Scientist: The target is a DUF2577 domain-containing protein from Lactococcus: MAGEWLIKKLTEQGGKDSQYSDVLFGTVTSDSPIEVLVGNNMPLPNSLINTGRFNKSRKVEIDGSESTILERLNKGDRVALLRGHGGQSFYILDKV

The starting binder is: SFEEMERALLEYFARAFKRNAPSMDEEEREKLRQLIKSALRGILKEFGVSPEEVDREFEELVNQ

Backbone model:
Amino acid sequence: MAGEWLIKKLTEQGGKDSQYSDVLFGTVTSDSPIEVLVGNNMPLPNSLINTGRFNKSRKVEIDGSESTILERLNKGDRVALLRGHGGQSFYILDKV
Amino acid sequence: SFEEMERALLEYFARAFKRNAPSMDEEEREKLRQLIKSALRGILKEFGVSPEEVDREFEELVNQ
């Protein structure tokens, strides 16, 4: 899906004056604990990051057998983040 | 076209919400819903889309 490219294009075209967007993009720089670098110069420590659905085991049942689904964040992954209310927390929405 | 780009943006966020929502209780889900709407309003405002239109279109896609 071209959604990340589209978001970046739209924010760039409207965004020279909107330097403070609620949608941010970053790279996972550490996976234990999770840390993210937003852009080239805004490191987010683990304490400010909500990993959302990632790094959480979920159990599902398939034909009477129990299986575990785990979606992990790995160093080098590109992620989209939402800035939380108050500006001091960041929710990892999805990999991009 | 802008309309195609707007639709793709809305679809991206609606899909992301649906992917995340099952792991959340109602309170967390509502917080994420509002964060996403706030982000969409901010992006689309610069292109003349009203906050009310953003909210309506997002909810339509989420409830498909």

All structures and effects on binding here are computed rather than measured.

What does the binder substitution F13V do?

Colleague: It is predicted to be deleterious. Phe13, in the binder's first helix, rests against target Ile7, Val23 and Leu93. With valine there is no reliable bound model, perhaps because it is too short to span that hydrophobic patch.

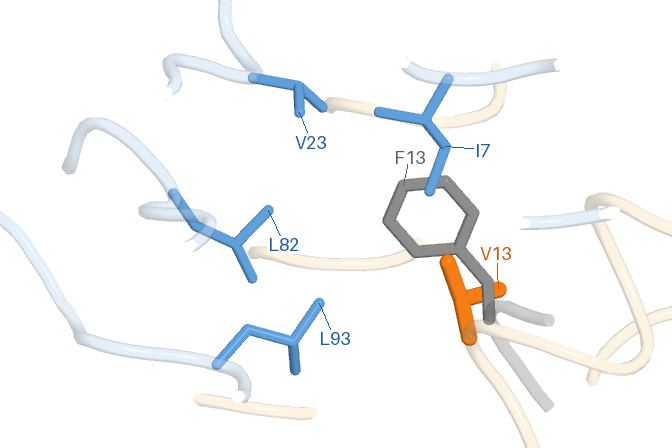
F13V near target Ile7, Val23 and Leu93, with the old side chain gray, the new one orange and target residues blue. In every panel, a dashed line is a polar contact in that particular model; some don't hold up in repeat predictions, and the text doesn't count them.

Scientist: And S23F, at the end of that helix?

Colleague: This candidate scores above the start and becomes the running best. Serine only grazes target Arg53, whereas phenylalanine lies against Arg53, Lys56 and Arg58. Their long side chains probably suit a ring, outweighing binder Asn20's lost hydrogen bond to target Tyr91.

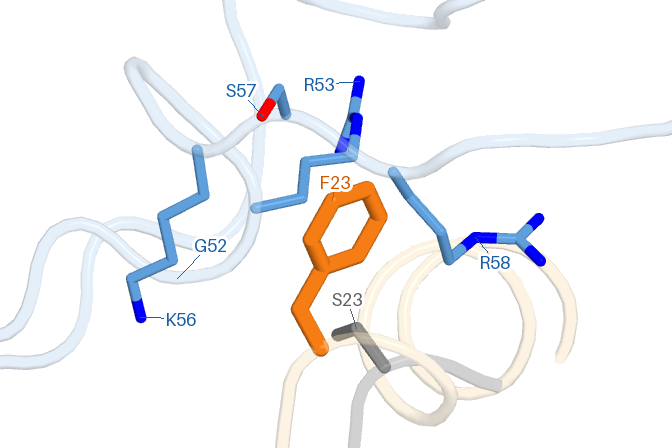
S23F beside target Arg53, Lys56 and Arg58.

Scientist: Keeping Phe23, what about M5L with L9I?

Colleague: The pair is predicted to be neutral and is set aside. Early in the first helix, binder position 5 keeps target Trp5 but loses Lys9, while position 9 keeps Leu6. Similar hydrophobic side chains seem tolerated here.

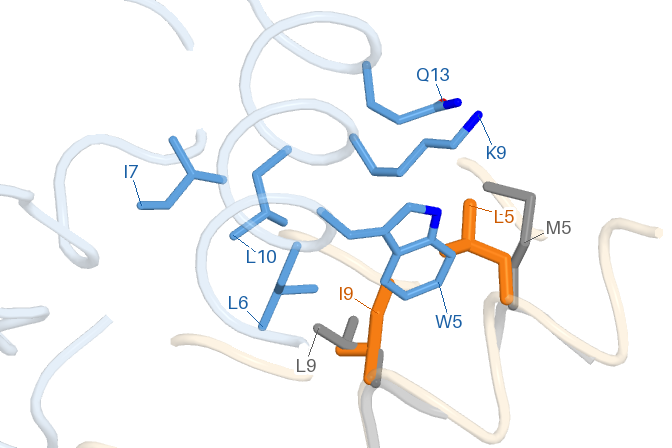
M5L and L9I near target Trp5, Leu6 and Lys9.

Scientist: How does N20F fare?

Colleague: The modelled interface deteriorates sharply. Asn20, in the binder's first helix, hydrogen-bonds to the backbone of target Arg53 and Leu93. A phenyl ring cannot make those bonds and may crowd the site, and the candidate's placement becomes uncertain.

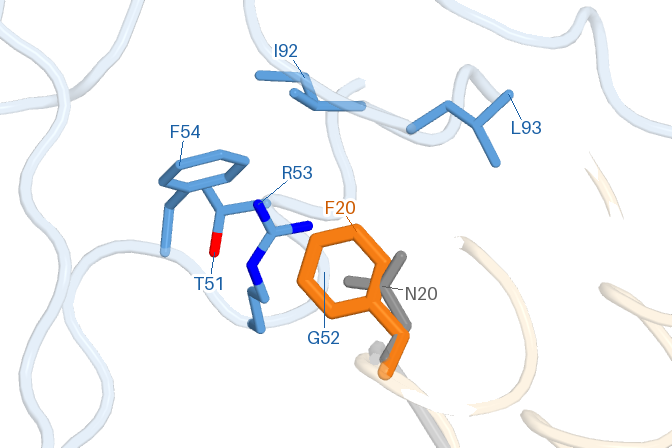
N20F laid onto the earlier design's pose, near target Arg53 and Leu93.

Scientist: What about I36F, in the second helix?

Colleague: It scores far below the running best. Binder Ile36 only brushes target Leu82 and Leu93, yet phenylalanine leaves no dependable bound arrangement. Light contact may not mean there is room for a ring.

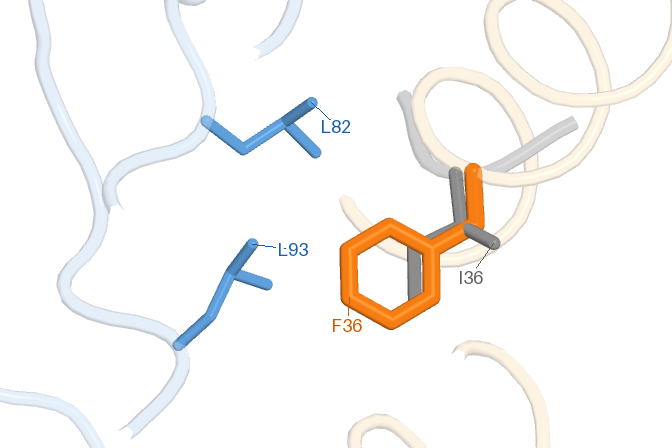
I36F beside target Leu82 and Leu93.

Scientist: And Y12H together with L35R?

Colleague: That is a much poorer predicted binder, with no trustworthy pose. Binder Tyr12 sits against target Gly3, and binder Leu35 against target Gly84 and Tyr91. More polar residues might disturb the packing of either helix, but their effects cannot be separated.

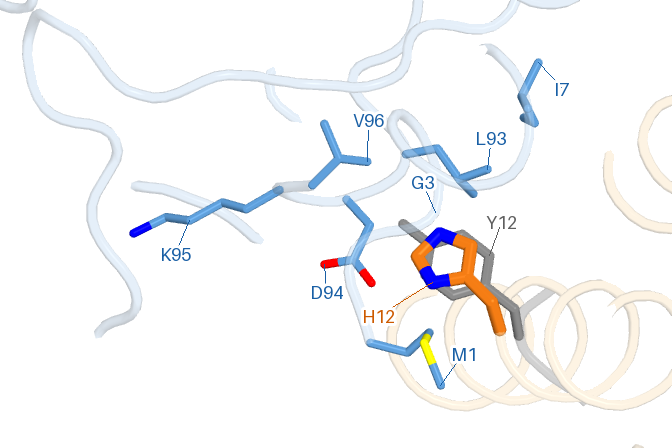
Y12H near target Gly3, Ile7 and Asp94.

Scientist: What happens with L35W and I43F?

Colleague: Together they are expected to reduce affinity. Both second-helix positions keep their partners, with Trp35 adding target Leu82 and Phe43 adding target Val23, while binder Met5 loses target Lys9. The extra bulk may shift how the helices sit.

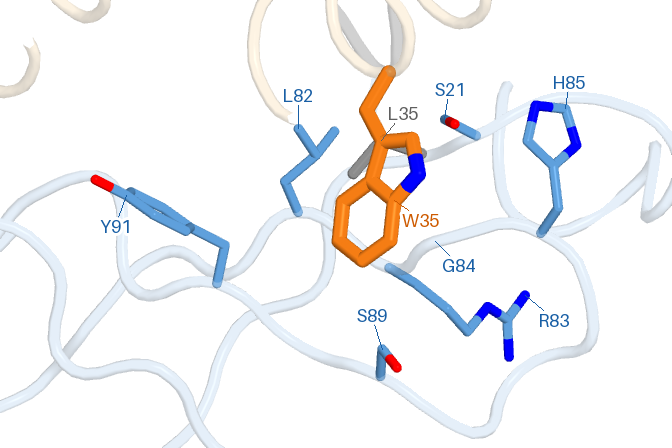
L35W near target Leu82, Gly84 and Tyr91.

Scientist: What does R19V do in the first helix?

Colleague: It scores about level, so Arg19 stays. Valine still touches target Arg53 and removes a close pairing of positive charges, but binder Ala16 loses target Leu93. These effects may offset each other.

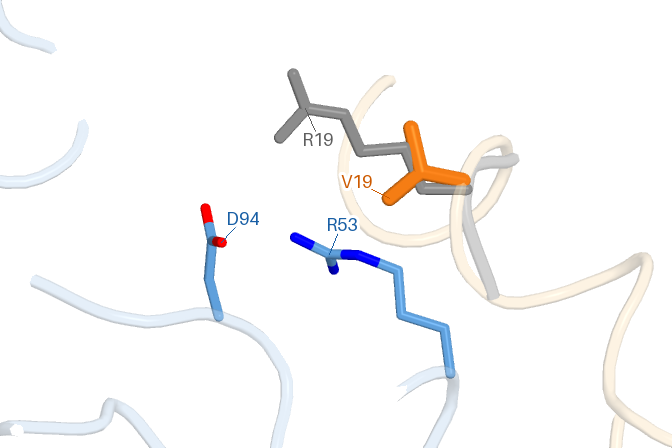
R19V beside target Arg53 and Asp94.

Scientist: And R19Q with N20D?

Colleague: The modelled interface deteriorates. Binder Gln19 hydrogen-bonds to target Arg53, and binder Asp20 forms a salt bridge with it and a hydrogen bond to target Tyr91. However, Asn20's bonds to the target backbone disappear. Aspartate lacks the amide's hydrogen-bond donor, a plausible cause that this pair does not isolate.

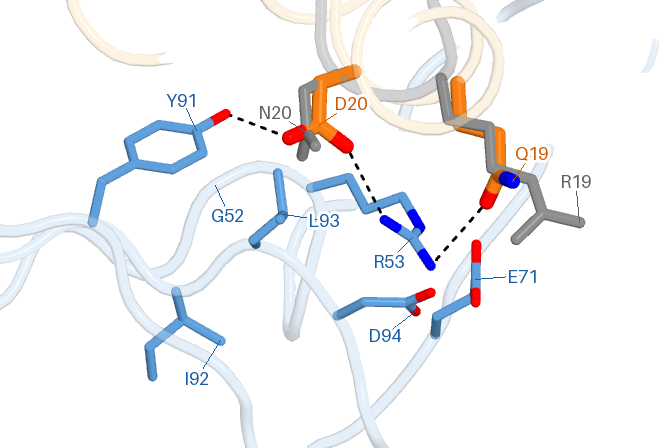
R19Q and N20D near target Arg53, Tyr91 and Leu93.

Scientist: How about R15M with R19I?

Colleague: Predicted affinity is essentially unchanged, and neither is kept. Binder position 15 goes from grazing target Met1 to having no consistent partner, while binder Ile19 still meets target Arg53. Neither arginine appears essential in this design.

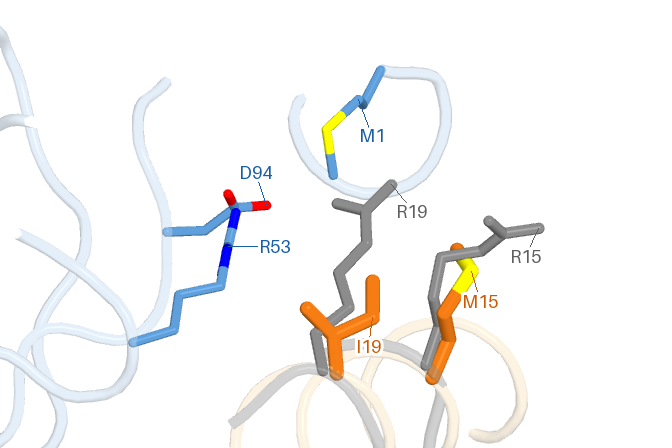
R15M and R19I near target Met1, Arg53 and Asp94.

Scientist: What about L35K alone?

Colleague: It is predicted to be neutral, so leucine remains. Lysine trades packing against target Gly84 and Tyr91 for a salt bridge with Asp22, contact with Leu82 and a hydrogen bond to the Arg83 backbone. Meanwhile binder Asn20 loses target Arg53, possibly cancelling the gain.

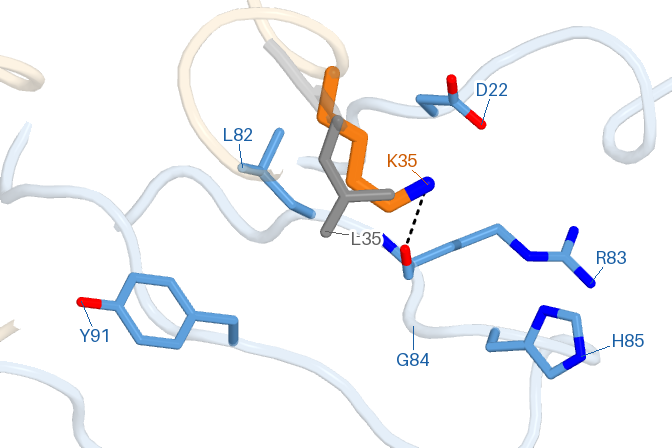
L35K near target Asp22, Leu82 and Arg83.

Scientist: And N20Y?

Colleague: It is expected to reduce affinity greatly. As with phenylalanine, no convincing complex emerges. Despite its hydroxyl, tyrosine is probably too large to replace a compact amide bonded to the backbone of target Arg53 and Leu93.

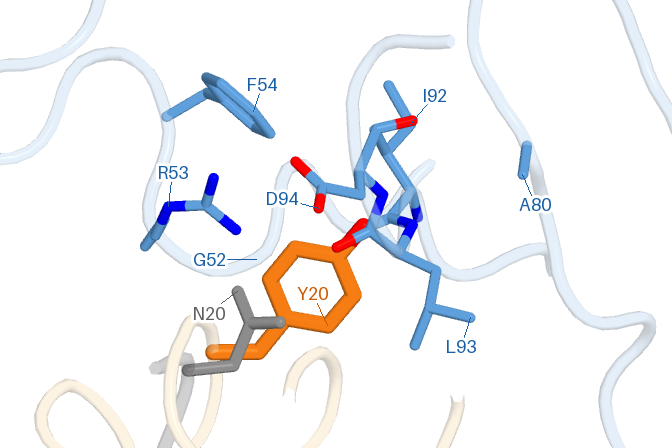
N20Y laid onto the earlier design's pose, near target Arg53 and Leu93.

Scientist: How does F23D compare?

Colleague: It scores below the running best. Aspartate forms a salt bridge with target Arg58 but gives up the ring's contacts with Arg53 and Lys56. Covering this basic patch seems more valuable than complementing its charge.

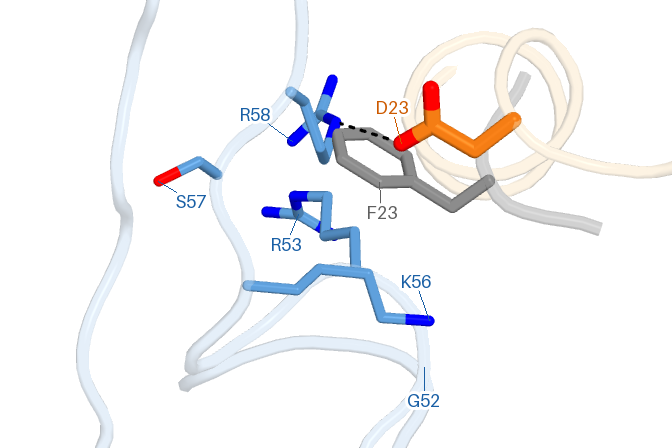
F23D beside target Arg53, Lys56 and Arg58.

Scientist: What about M24N with R33M?

Colleague: This candidate is a better predicted binder and becomes the running best. In the binder's connecting loop, Met24 touches target Tyr91, whereas Asn24 has no lasting target contact. Position 33, in the second helix, has none before or after. The contacts do not explain the gain.

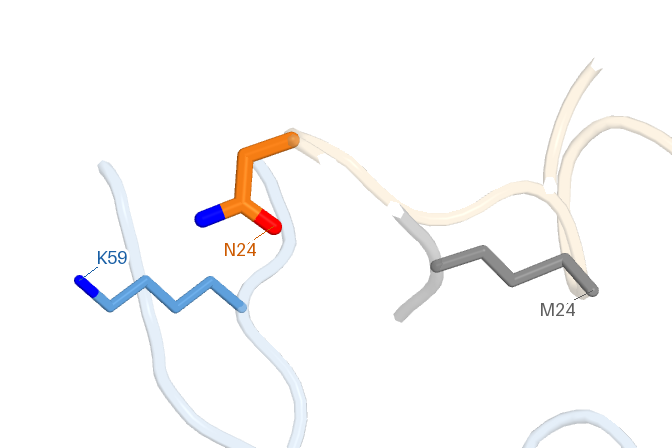
M24N near target Lys59, with the old binder laid onto the new pose.

Scientist: From there, what do N24H and F47Y do?

Colleague: The modelled interface improves, and both are carried forward. Binder His24 nestles against target Gly52 and Tyr91, hydrogen-bonding to the latter. In the loop after the second helix, binder Tyr47 keeps the contact with target Leu10 and adds a hydrogen bond to its backbone. Binder Arg19 also gains a salt bridge with target Glu71. Rings that both pack and hydrogen-bond may suit these sites, though neither substitution can be credited alone.

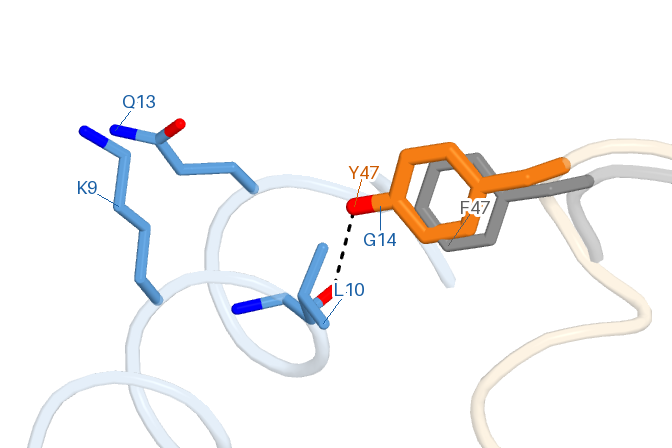
F47Y near target Leu10, Gln13 and Gly14.

Scientist: And F23W?

Colleague: It scores about the same, so Phe23 stays. Tryptophan covers the same three basic target residues, reaches Ile69 and hydrogen-bonds to the backbone of Arg53 and Lys56. Phenylalanine apparently already supplies most of what this patch rewards.

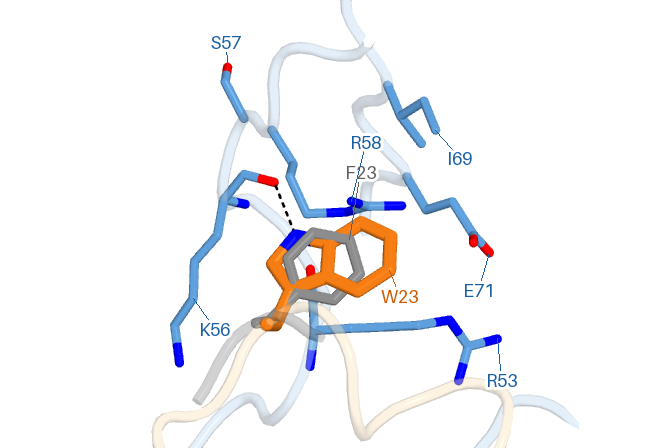
F23W near target Arg53, Lys56, Arg58 and Ile69.

Scientist: What about F23D combined with H24M?

Colleague: That is predicted to be strongly deleterious. Binder Asp23 again holds only target Arg58, and binder Met24 touches target Tyr91 without histidine's hydrogen bond or its Gly52 contact. The salt bridge from binder Arg19 to target Glu71 also goes. Weakening neighbouring positions may compound the cost.

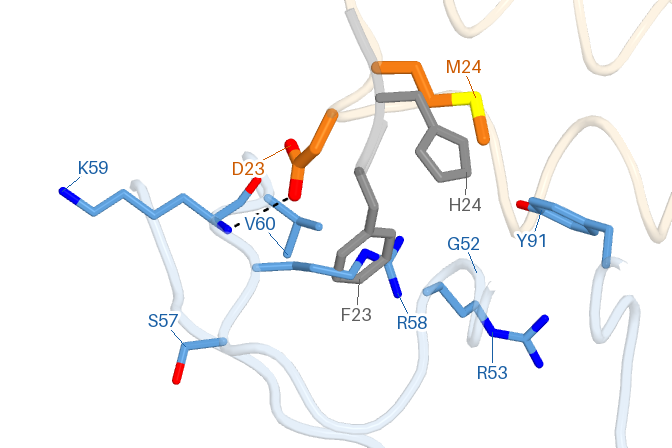
F23D and H24M near target Gly52, Arg58 and Tyr91.

Scientist: And R19Q with E46K?

Colleague: This candidate scores below the running best. Binder Gln19 loses the salt bridge to target Glu71, and binder Asn20 its bond to the target Leu93 backbone. In the binder's later loop, Glu46 only skims target Gly14, Gly15 and Lys16, while Lys46 hydrogen-bonds to the target Leu10 backbone. The losses seem to dominate, but either substitution could be responsible.

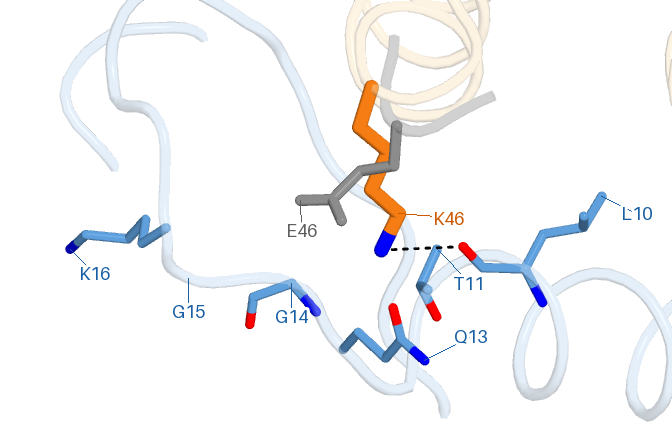
E46K near target Leu10, Gly14 and Lys16.

Scientist: Which candidate is best overall?

Colleague: The one carrying S23F, M24H, R33M and F47Y relative to the start. It is a far better predicted binder, with a confidently modelled interface: SFEEMERALLEYFARAFKRNAPFHDEEEREKLMQLIKSALRGILKEYGVSPEEVDREFEELVNQ

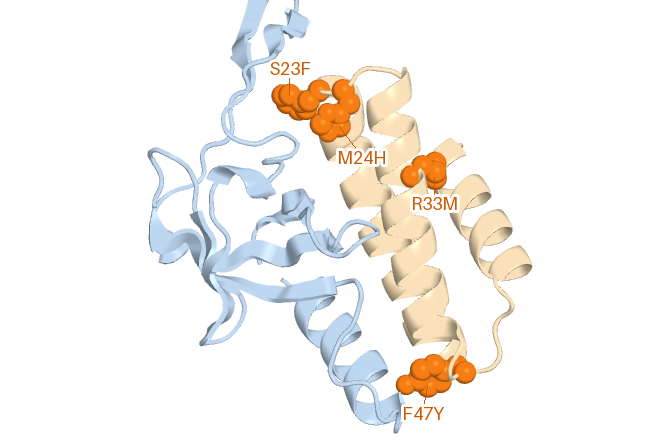
The final complex, with the target pale blue, the binder pale orange and side chains that differ from the start as orange spheres.

Scientist: So what does this target want from a binder?

Colleague: The predictions favor a hydrophobic face, with binder Met5, Leu9, Tyr12, Phe13, Ala16 and Ile43 covering the target helix around Leu6, Ile7 and Leu10 and the strand at Leu93. They favor a small amide at binder position 20 to bond with the target backbone, and an aromatic ring at 23 across target Arg53, Lys56 and Arg58. Binder His24 and Tyr47 are favored as a pair, packing and hydrogen-bonding at target Tyr91 and Leu10 respectively.

Binder position 19 tolerates valine or isoleucine, and 35 tolerates lysine, at least in the designs where they appear. The predictions argue against shrinking Phe13 to valine, putting large rings at 20 or 36, or exchanging the ring at 23 for a negative charge. Extra contacts alone do not ensure a better predicted binder.